User: The target is a stress-response A/B barrel domain-containing protein: MIIHFVLFKLKSQPGATQEQLDEFKKSARREIADALGKVPGPFVPMQFGAPLLTERTKDYDFALFARFKDRTALDAYAVSDEHTSVVNNVIRPRTELEETIDYDLEIPDDTW

The starting design is an antibody Fv: VH: EVQLVESGGGLVKPGGSLKLSCAASGFTFSDSFMSWVRQTPEKRLEWVAMIFSYSGITYYPDSVKGRFTISRDNAKNTLYLQMSSLRSEDTAMYYCARDHYPYGFDYWGQGTLVTVSA VL: DIQMTQSPASQSASLGESVTITCLASQTVYMFLAWYQQKPGKSPQLLIYAANYLEDGVPSRFSGSGSGTKFSFKISSLQAEDFVSYYCQQNRGFLITFGGGTKLEIK

Structure prediction before any mutation:
Amino acid sequence: MIIHFVLFKLKSQPGATQEQLDEFKKSARREIADALGKVPGPFVPMQFGAPLLTERTKDYDFALFARFKDRTALDAYAVSDEHTSVVNNVIRPRTELEETIDYDLEIPDDTW
Amino acid sequence: EVQLVESGGGLVKPGGSLKLSCAASGFTFSDSFMSWVRQTPEKRLEWVAMIFSYSGITYYPDSVKGRFTISRDNAKNTLYLQMSSLRSEDTAMYYCARDHYPYGFDYWGQGTLVTVSA
Amino acid sequence: DIQMTQSPASQSASLGESVTITCLASQTVYMFLAWYQQKPGKSPQLLIYAANYLEDGVPSRFSGSGSGTKFSFKISSLQAEDFVSYYCQQNRGFLITFGGGTKLEIK
């Protein structure tokens, strides 16, 4: 199976207080998860999270973890209209998209 | 405690308009996708509108597209459904529902009845 | 549009029996399937999400299975309060459809 692991940097808000920035990032994480999680492709629910500890995150503050049956499923997801729409309308406005780390690896199938 | 309370239902003639409201409390309304779902007299459930939590992106089935408009006011914790060009087949109990990935519709209001009759 | 065909439309059973309800999707919905219970005069209540995950507080006699196009919902050891209506729902993507429902009646 393929593990699709993505790290996002959420956008800074110029002139925002720390409280305003924290609220923006909370809303951004929630909306990205709700939108992207509905995109077909993974064979179990996609998982999302903020870091537990921030000291070693290199300013990455949102993560995605997804399981795909094979490379064909991952490639179909990545080019799908649903995925493209979420990237353009939800992810791009809320993240430093050029900084996104997309790390995909093949591992043996497991039976959870 | 999560609460969703619909209002604005009533009797309307075909071709008429009606605006439904849903007051939300007990959760961070601005963090949730919201939908309207209706139940016909035949007890069929039909989803009719979805709105994203922050971006305001909306989706509709073909049966209501162009006639119904979902909107939200996050400052007032309120969801709306503007209905126009109403038809007899729009007669239903209208529910607002919270959509929270991966759960689907995990909380529903009690509903408001819309009757479209000549 | 993804059409959901739910069967049976009605089912009679006795207390303590088990029943199975089936939903068929016109195209794959992966694991994006939920099951709802609706008591008379009440709004629907989520029981199962993502095909086989129980919502918090839902009794373990309820279970879901399947993926892709065929899904099953089972109630083991039926209790009096279980004789109500049940609906499946696909939520793949942003266009949502429900099954036609199943009314469970006591024999």

How does it sit?

Model: The heavy chain covers a target helix around E31 and D34, with heavy D99 pairing with target K38. The light chain lies along the target loop from V39 to P45. Numbering is sequential along each chain, and residues not labelled heavy or light are the target's. All structures and binding changes here are computed, not measured.

User: Consider light M31F + light F32Y. The methionine touches V44 and P45, the phenylalanine G37 through V39. Does this raise, lower or preserve binding?

Model: Raises it, as predicted, making this variant the incumbent, the design later mutations build on. Light F31 spans P42 through P45, and light Y32 hydrogen-bonds to the G37 and V39 backbones. Either wider loop coverage or the new hydroxyl could contribute.

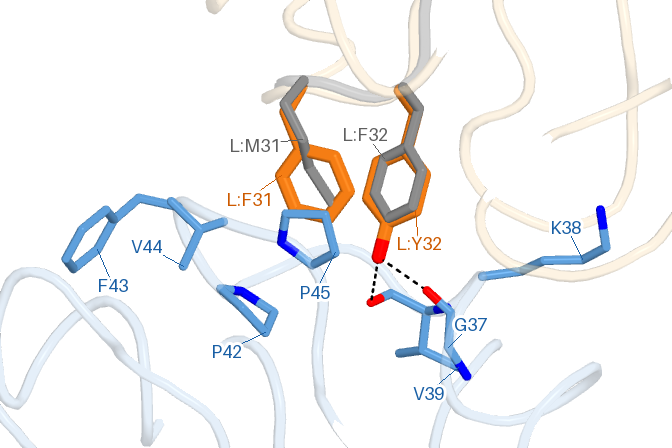
Light M31F + light F32Y beside G37–V39 and P42–P45, with old side chains gray, new ones orange and target residues blue. Here and below, any dashes link polar atoms that lie close in one sampled model; the description keeps to bonds found in a majority of the models.

User: Heavy S55 bonds to E31, heavy H100 bonds to R30, heavy P102 grazes P45, and light Y30 rests on P40. What is the impact of heavy S55G + heavy H100S + heavy P102L + light Y30I?

Model: Strongly negative, the model predicts. No reliable pose emerges, so lost hydrogen bonds are only a possible cause.

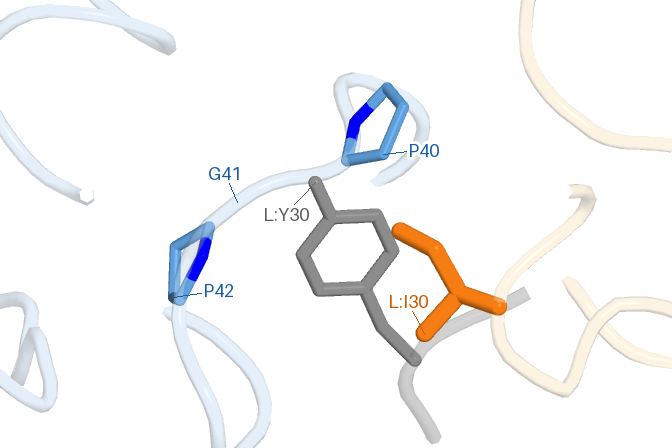
Light Y30I beside P40, G41 and P42.

User: Heavy F33 lies against E31, D34, A35 and K38, and light F31 against P42 through P45. Does heavy F33Y + light F31Y hurt or help?

Model: Hurts predicted binding badly, leaving the placement uncertain. One of the added hydroxyls may be costly to bury.

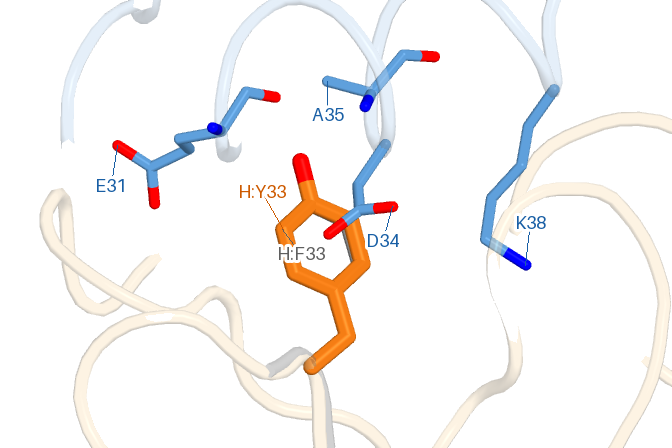
Heavy F33Y overlaid on the earlier pose, near E31, D34, A35 and K38.

User: Consider heavy Y54N + heavy I57L. The tyrosine contacts S27 and E31, the isoleucine N89. Does binding rise, fall or hold?

Model: It is predicted to rise, and this becomes the incumbent. Heavy N54 hydrogen-bonds to S27 and E31, and heavy L57 stays on N89, though heavy S53 loses its backbone bond to E31. A small amide plausibly suits this polar patch better than a ring.

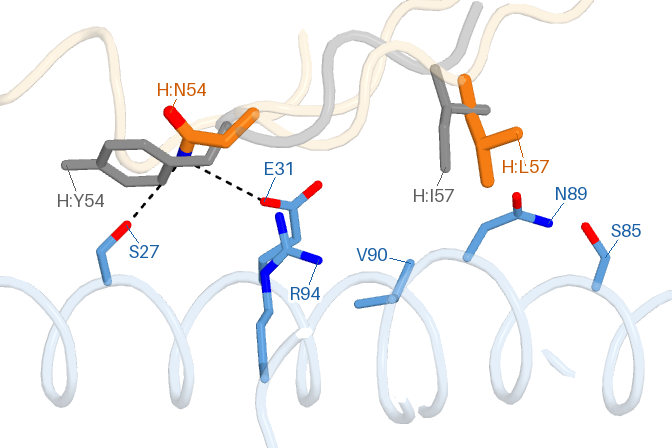
Heavy Y54N + heavy I57L near S27, E31 and N89.

User: Heavy S53 bonds to E31, heavy Y59 brushes S85, heavy Y101 contacts D34, G37, P45, M46 and F48, and light F31 covers F43 through P45. How would you rate heavy S53G + heavy Y59P + heavy Y101N + light F31W?

Model: Very negative, by prediction. Light W31 adds bonds to the loop backbone, but heavy N101, while bonding to A33, no longer reaches P45, M46 or F48. That lost packing may matter, as may backbone strain from proline.

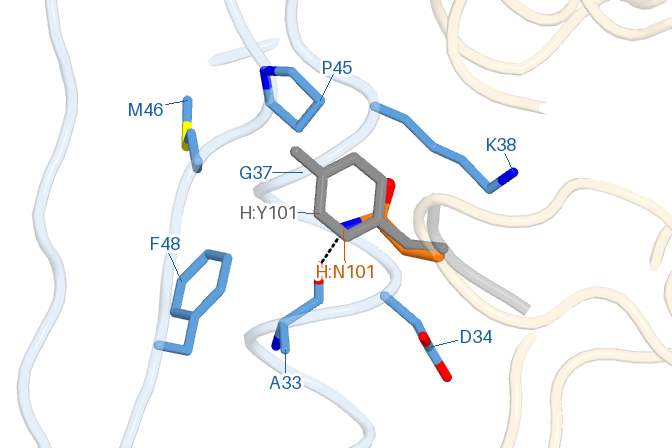
Heavy Y101N among D34, G37, P45, M46 and F48.

User: Light Y30 touches P40 and G41, and light R92 touches P40. Heavy S32 and light I96 have no lasting contact. Say whether heavy S32Y + light Y30F + light R92M + light I96L hurts or helps.

Model: Helps, in the model, and all four carry forward. Light F30 and light M92 keep the same partners, light L96 has none, heavy Y32 grazes R30, and heavy H100 gains a bond to R30. Less polar neighbors may suit P40, but the contacts explain little.

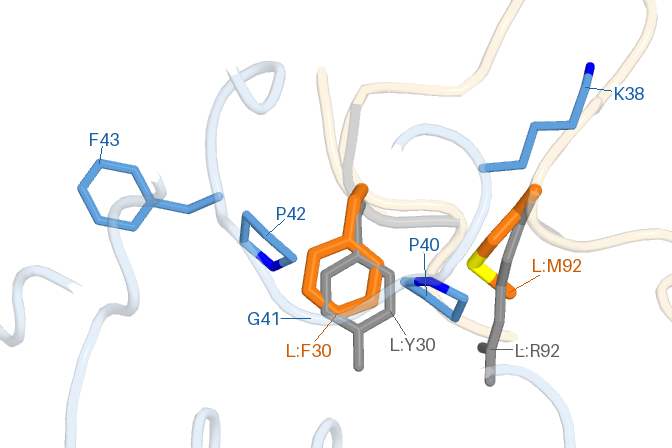
Light Y30F + light R92M around P40 and G41.

User: Consider heavy F33M + heavy Y101R. The phenylalanine sits on the helix, and the tyrosine links D34 and G37 to P45 and M46. Is binding raised, lowered or preserved?

Model: Sharply lowered, the model predicts, with no trustworthy pose. Flexible chains may substitute poorly for these rings.

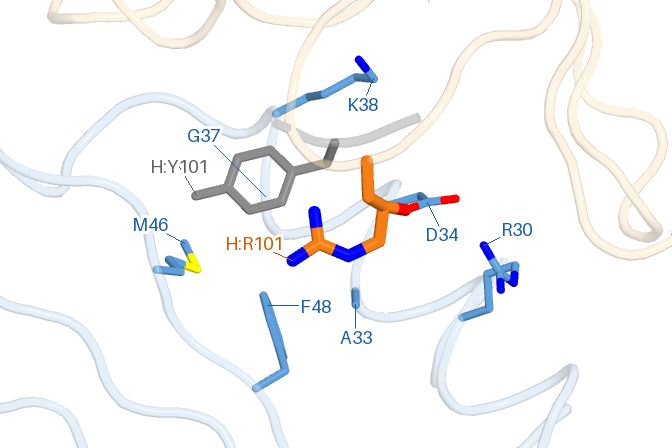
Heavy Y101R near D34, G37 and M46.

User: Light F30 covers P40 and G41, and light F31 covers F43 through P45. What effect has light F30N + light F31L?

Model: A negative one, as modelled. Light N30 reaches F43 and the P42 backbone, but light L31 keeps only V44, and light Y32 loses contacts with G37 through V39. Smaller side chains seem to support the loop less well.

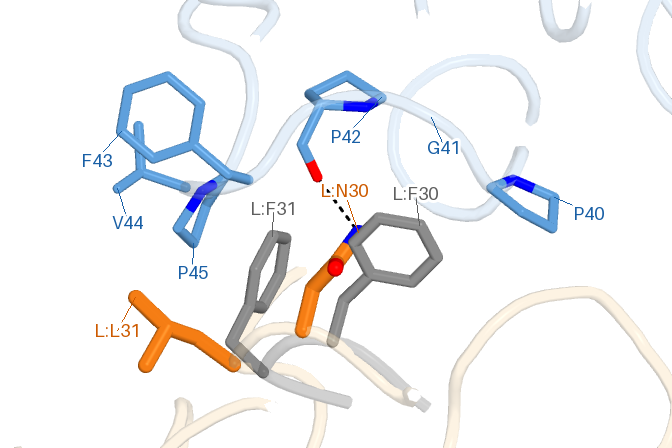
Light F30N + light F31L along P40–P45.

User: Heavy S30 skims S27, heavy F52 meets A35 and V90, heavy S55 bonds to E31, and light F31 covers the loop. Does heavy S30N + heavy F52N + heavy S55H + light F31V help or hurt?

Model: It is expected to hurt greatly. Without a dependable pose, lost aromatic packing is only a guess.

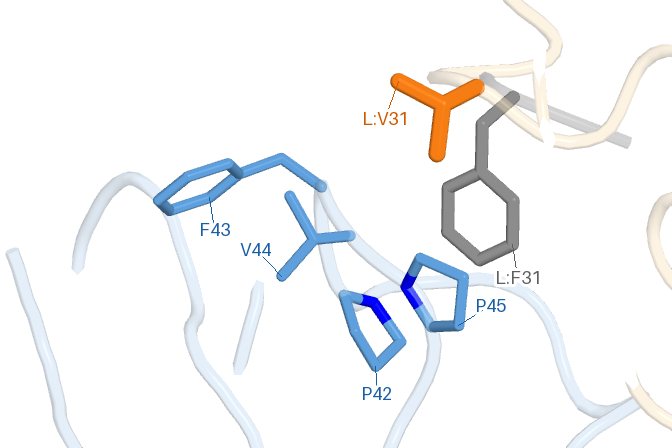
Light F31V beside P42–P45.

User: Consider heavy F33Y + heavy L57I, whose present residues touch the E31–K38 stretch and N89 respectively. Does it raise, lower or preserve binding?

Model: Lowers predicted binding steeply. Heavy Y33 adds bonds to the E31 and A35 backbones and heavy I57 keeps N89, yet heavy Y59 loses its bond to S85 and heavy H100 its bond to R30. Both variants containing heavy F33Y fare badly, suggesting the hydroxyl disturbs the fit, though neither isolates it.

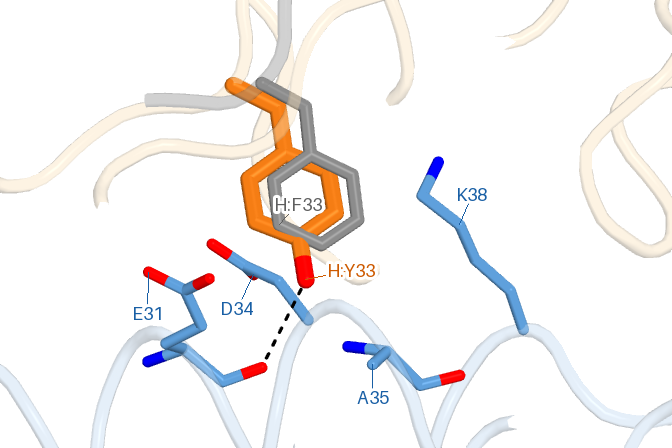
Heavy F33Y against E31, D34, A35 and K38.

User: Light Y32 bonds to the G37 and V39 backbones, and light F94 nestles among A35, K38, E82 and V86. How would you describe the impact of light Y32W + light F94S?

Model: Severely negative in the computation, with the pose unresolved. Tryptophan lacks the hydroxyl, and serine probably leaves a gap.

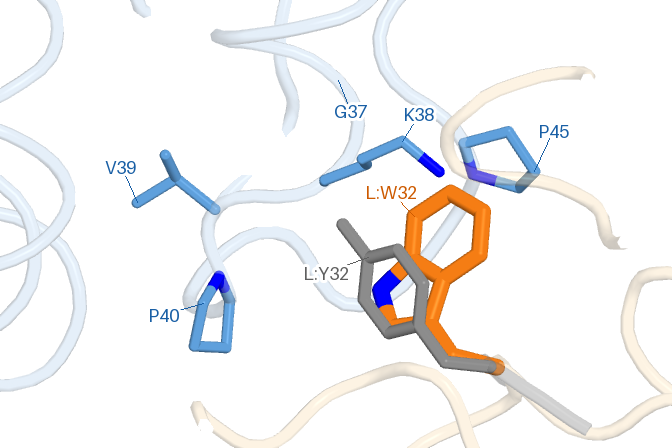
Light Y32W overlaid on the earlier pose, near G37–P40.

User: Heavy F52 touches A35 and V90, heavy S53 bonds to E31, heavy L57 meets N89, and heavy Y59 bonds to S85. Does heavy F52Y + heavy S53N + heavy L57M + heavy Y59F hurt or help?

Model: Hurts greatly, by prediction. Phenylalanine cannot make the S85 bond, but no convincing pose is available to show the cause.

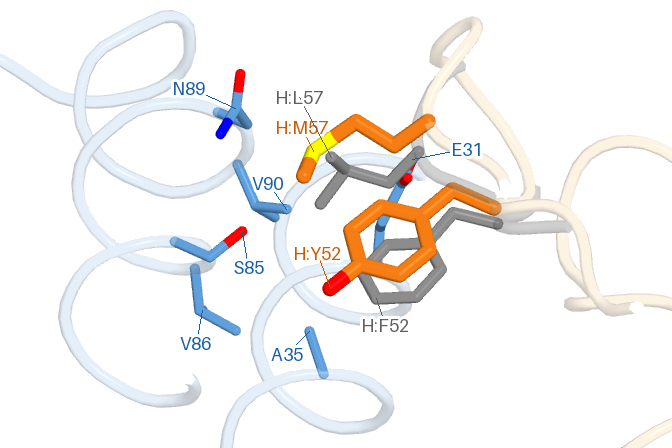
Heavy F52Y + heavy L57M overlaid on the earlier pose, near A35, N89 and V90.

User: Consider heavy S55Y + light F31Y + light Y32E + light G93R. The serine bonds to E31, the rings line the loop, and the glycine pairs backbones with K38. Does binding rise, fall or hold?

Model: Predicted binding falls far, and the placement is unclear. Bulk at the two small positions may crowd the interface, and arginine could repel K38.

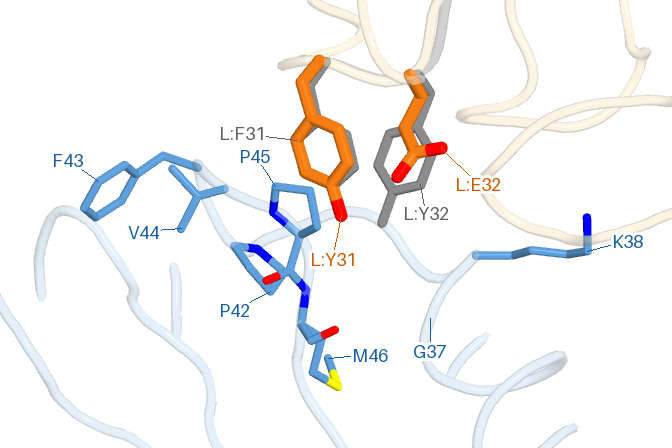
Light F31Y + light Y32E overlaid on the earlier pose, near G37, K38 and P42–M46.

User: Heavy D99 forms a salt bridge with K38, and light F31 contacts F43 through P45. What is the impact of heavy D99A + light F31L?

Model: Strongly negative, as computed, with no settled pose. The earlier variant containing light F31L suffers less, which casts suspicion on removing the salt bridge.

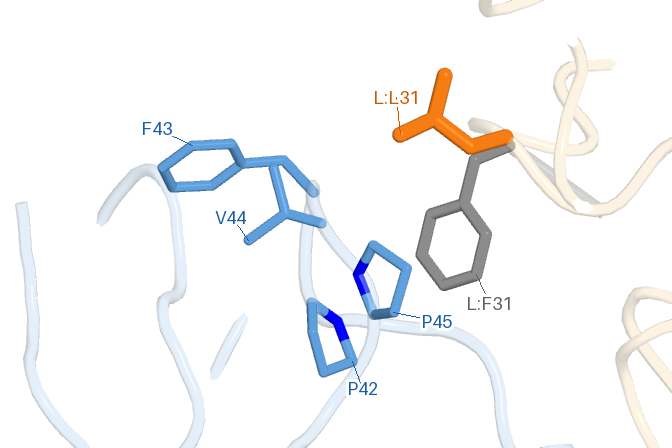
Light F31L overlaid on the earlier pose, beside P42–P45.

User: Heavy F33 rests on the helix and heavy L57 on N89. Say whether heavy F33K + heavy L57M hurts or helps.

Model: Hurts badly, in the model. Heavy M57 adds V90 and heavy K33 bonds to the D34 backbone, but the lysine sits near K38, and heavy D99 loses its salt bridge. Charge repulsion is a likely contributor.

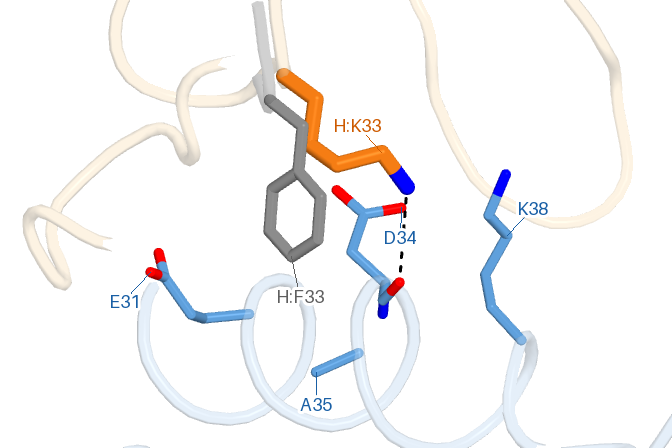
Heavy F33K near E31, D34, A35 and K38.

User: Consider heavy D31N + heavy Y32V. The aspartate leans on R30, which the tyrosine just brushes. Is binding raised, lowered or preserved?

Model: Roughly preserved, by prediction, so the incumbent stays. Heavy N31 keeps R30 and heavy V32 grazes D34. R30 trades its bond with heavy H100 for one with the heavy Y101 backbone, perhaps an even exchange.

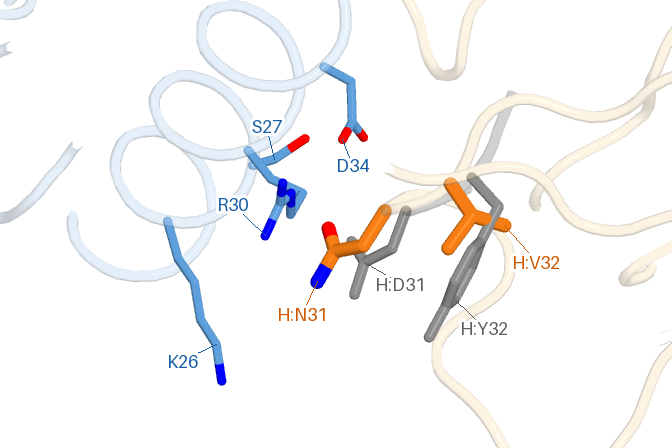
Heavy D31N + heavy Y32V near R30 and D34.

User: Which design is best overall, and what does this target want?

Model: The best carries heavy S32Y + heavy Y54N + heavy I57L + light Y30F + light M31F + light F32Y + light R92M + light I96L. It has a confidently modelled interface and is predicted to bind far better than the start: VH: EVQLVESGGGLVKPGGSLKLSCAASGFTFSDYFMSWVRQTPEKRLEWVAMIFSNSGLTYYPDSVKGRFTISRDNAKNTLYLQMSSLRSEDTAMYYCARDHYPYGFDYWGQGTLVTVSA VL: DIQMTQSPASQSASLGESVTITCLASQTVFFYLAWYQQKPGKSPQLLIYAANYLEDGVPSRFSGSGSGTKFSFKISSLQAEDFVSYYCQQNMGFLLTFGGGTKLEIK

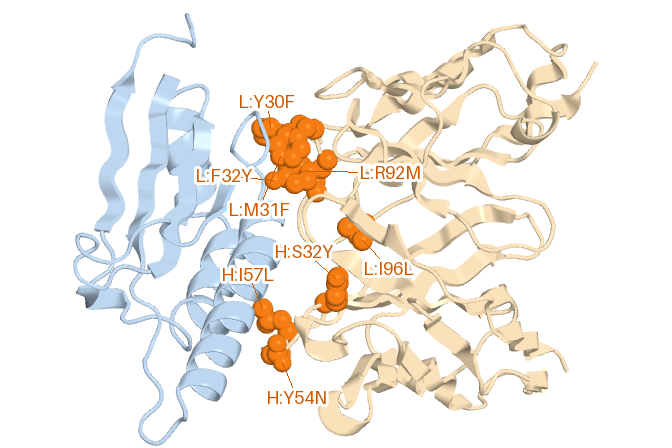
The final complex, target pale blue and binder pale orange, with side chains changed from the start as orange spheres.

Since mutations come in groups, each position's role is inferred. On the helices, the predictions favor phenylalanine at heavy 33, heavy 52 and light 94, small polar residues at heavy 53 to 55 around E31, and heavy D99 and light G93 holding K38. Heavy Y101 bridges helix and loop. Along the loop, they favor phenylalanine at light 30 and 31, tyrosine at light 32 for backbone bonds, and nonpolar light M92 beside P40. Heavy 31 and 32 appear tolerant.

They disfavor positive charge near K38, shrinking the interface rings, and a hydroxyl at heavy 33, even when it adds hydrogen bonds.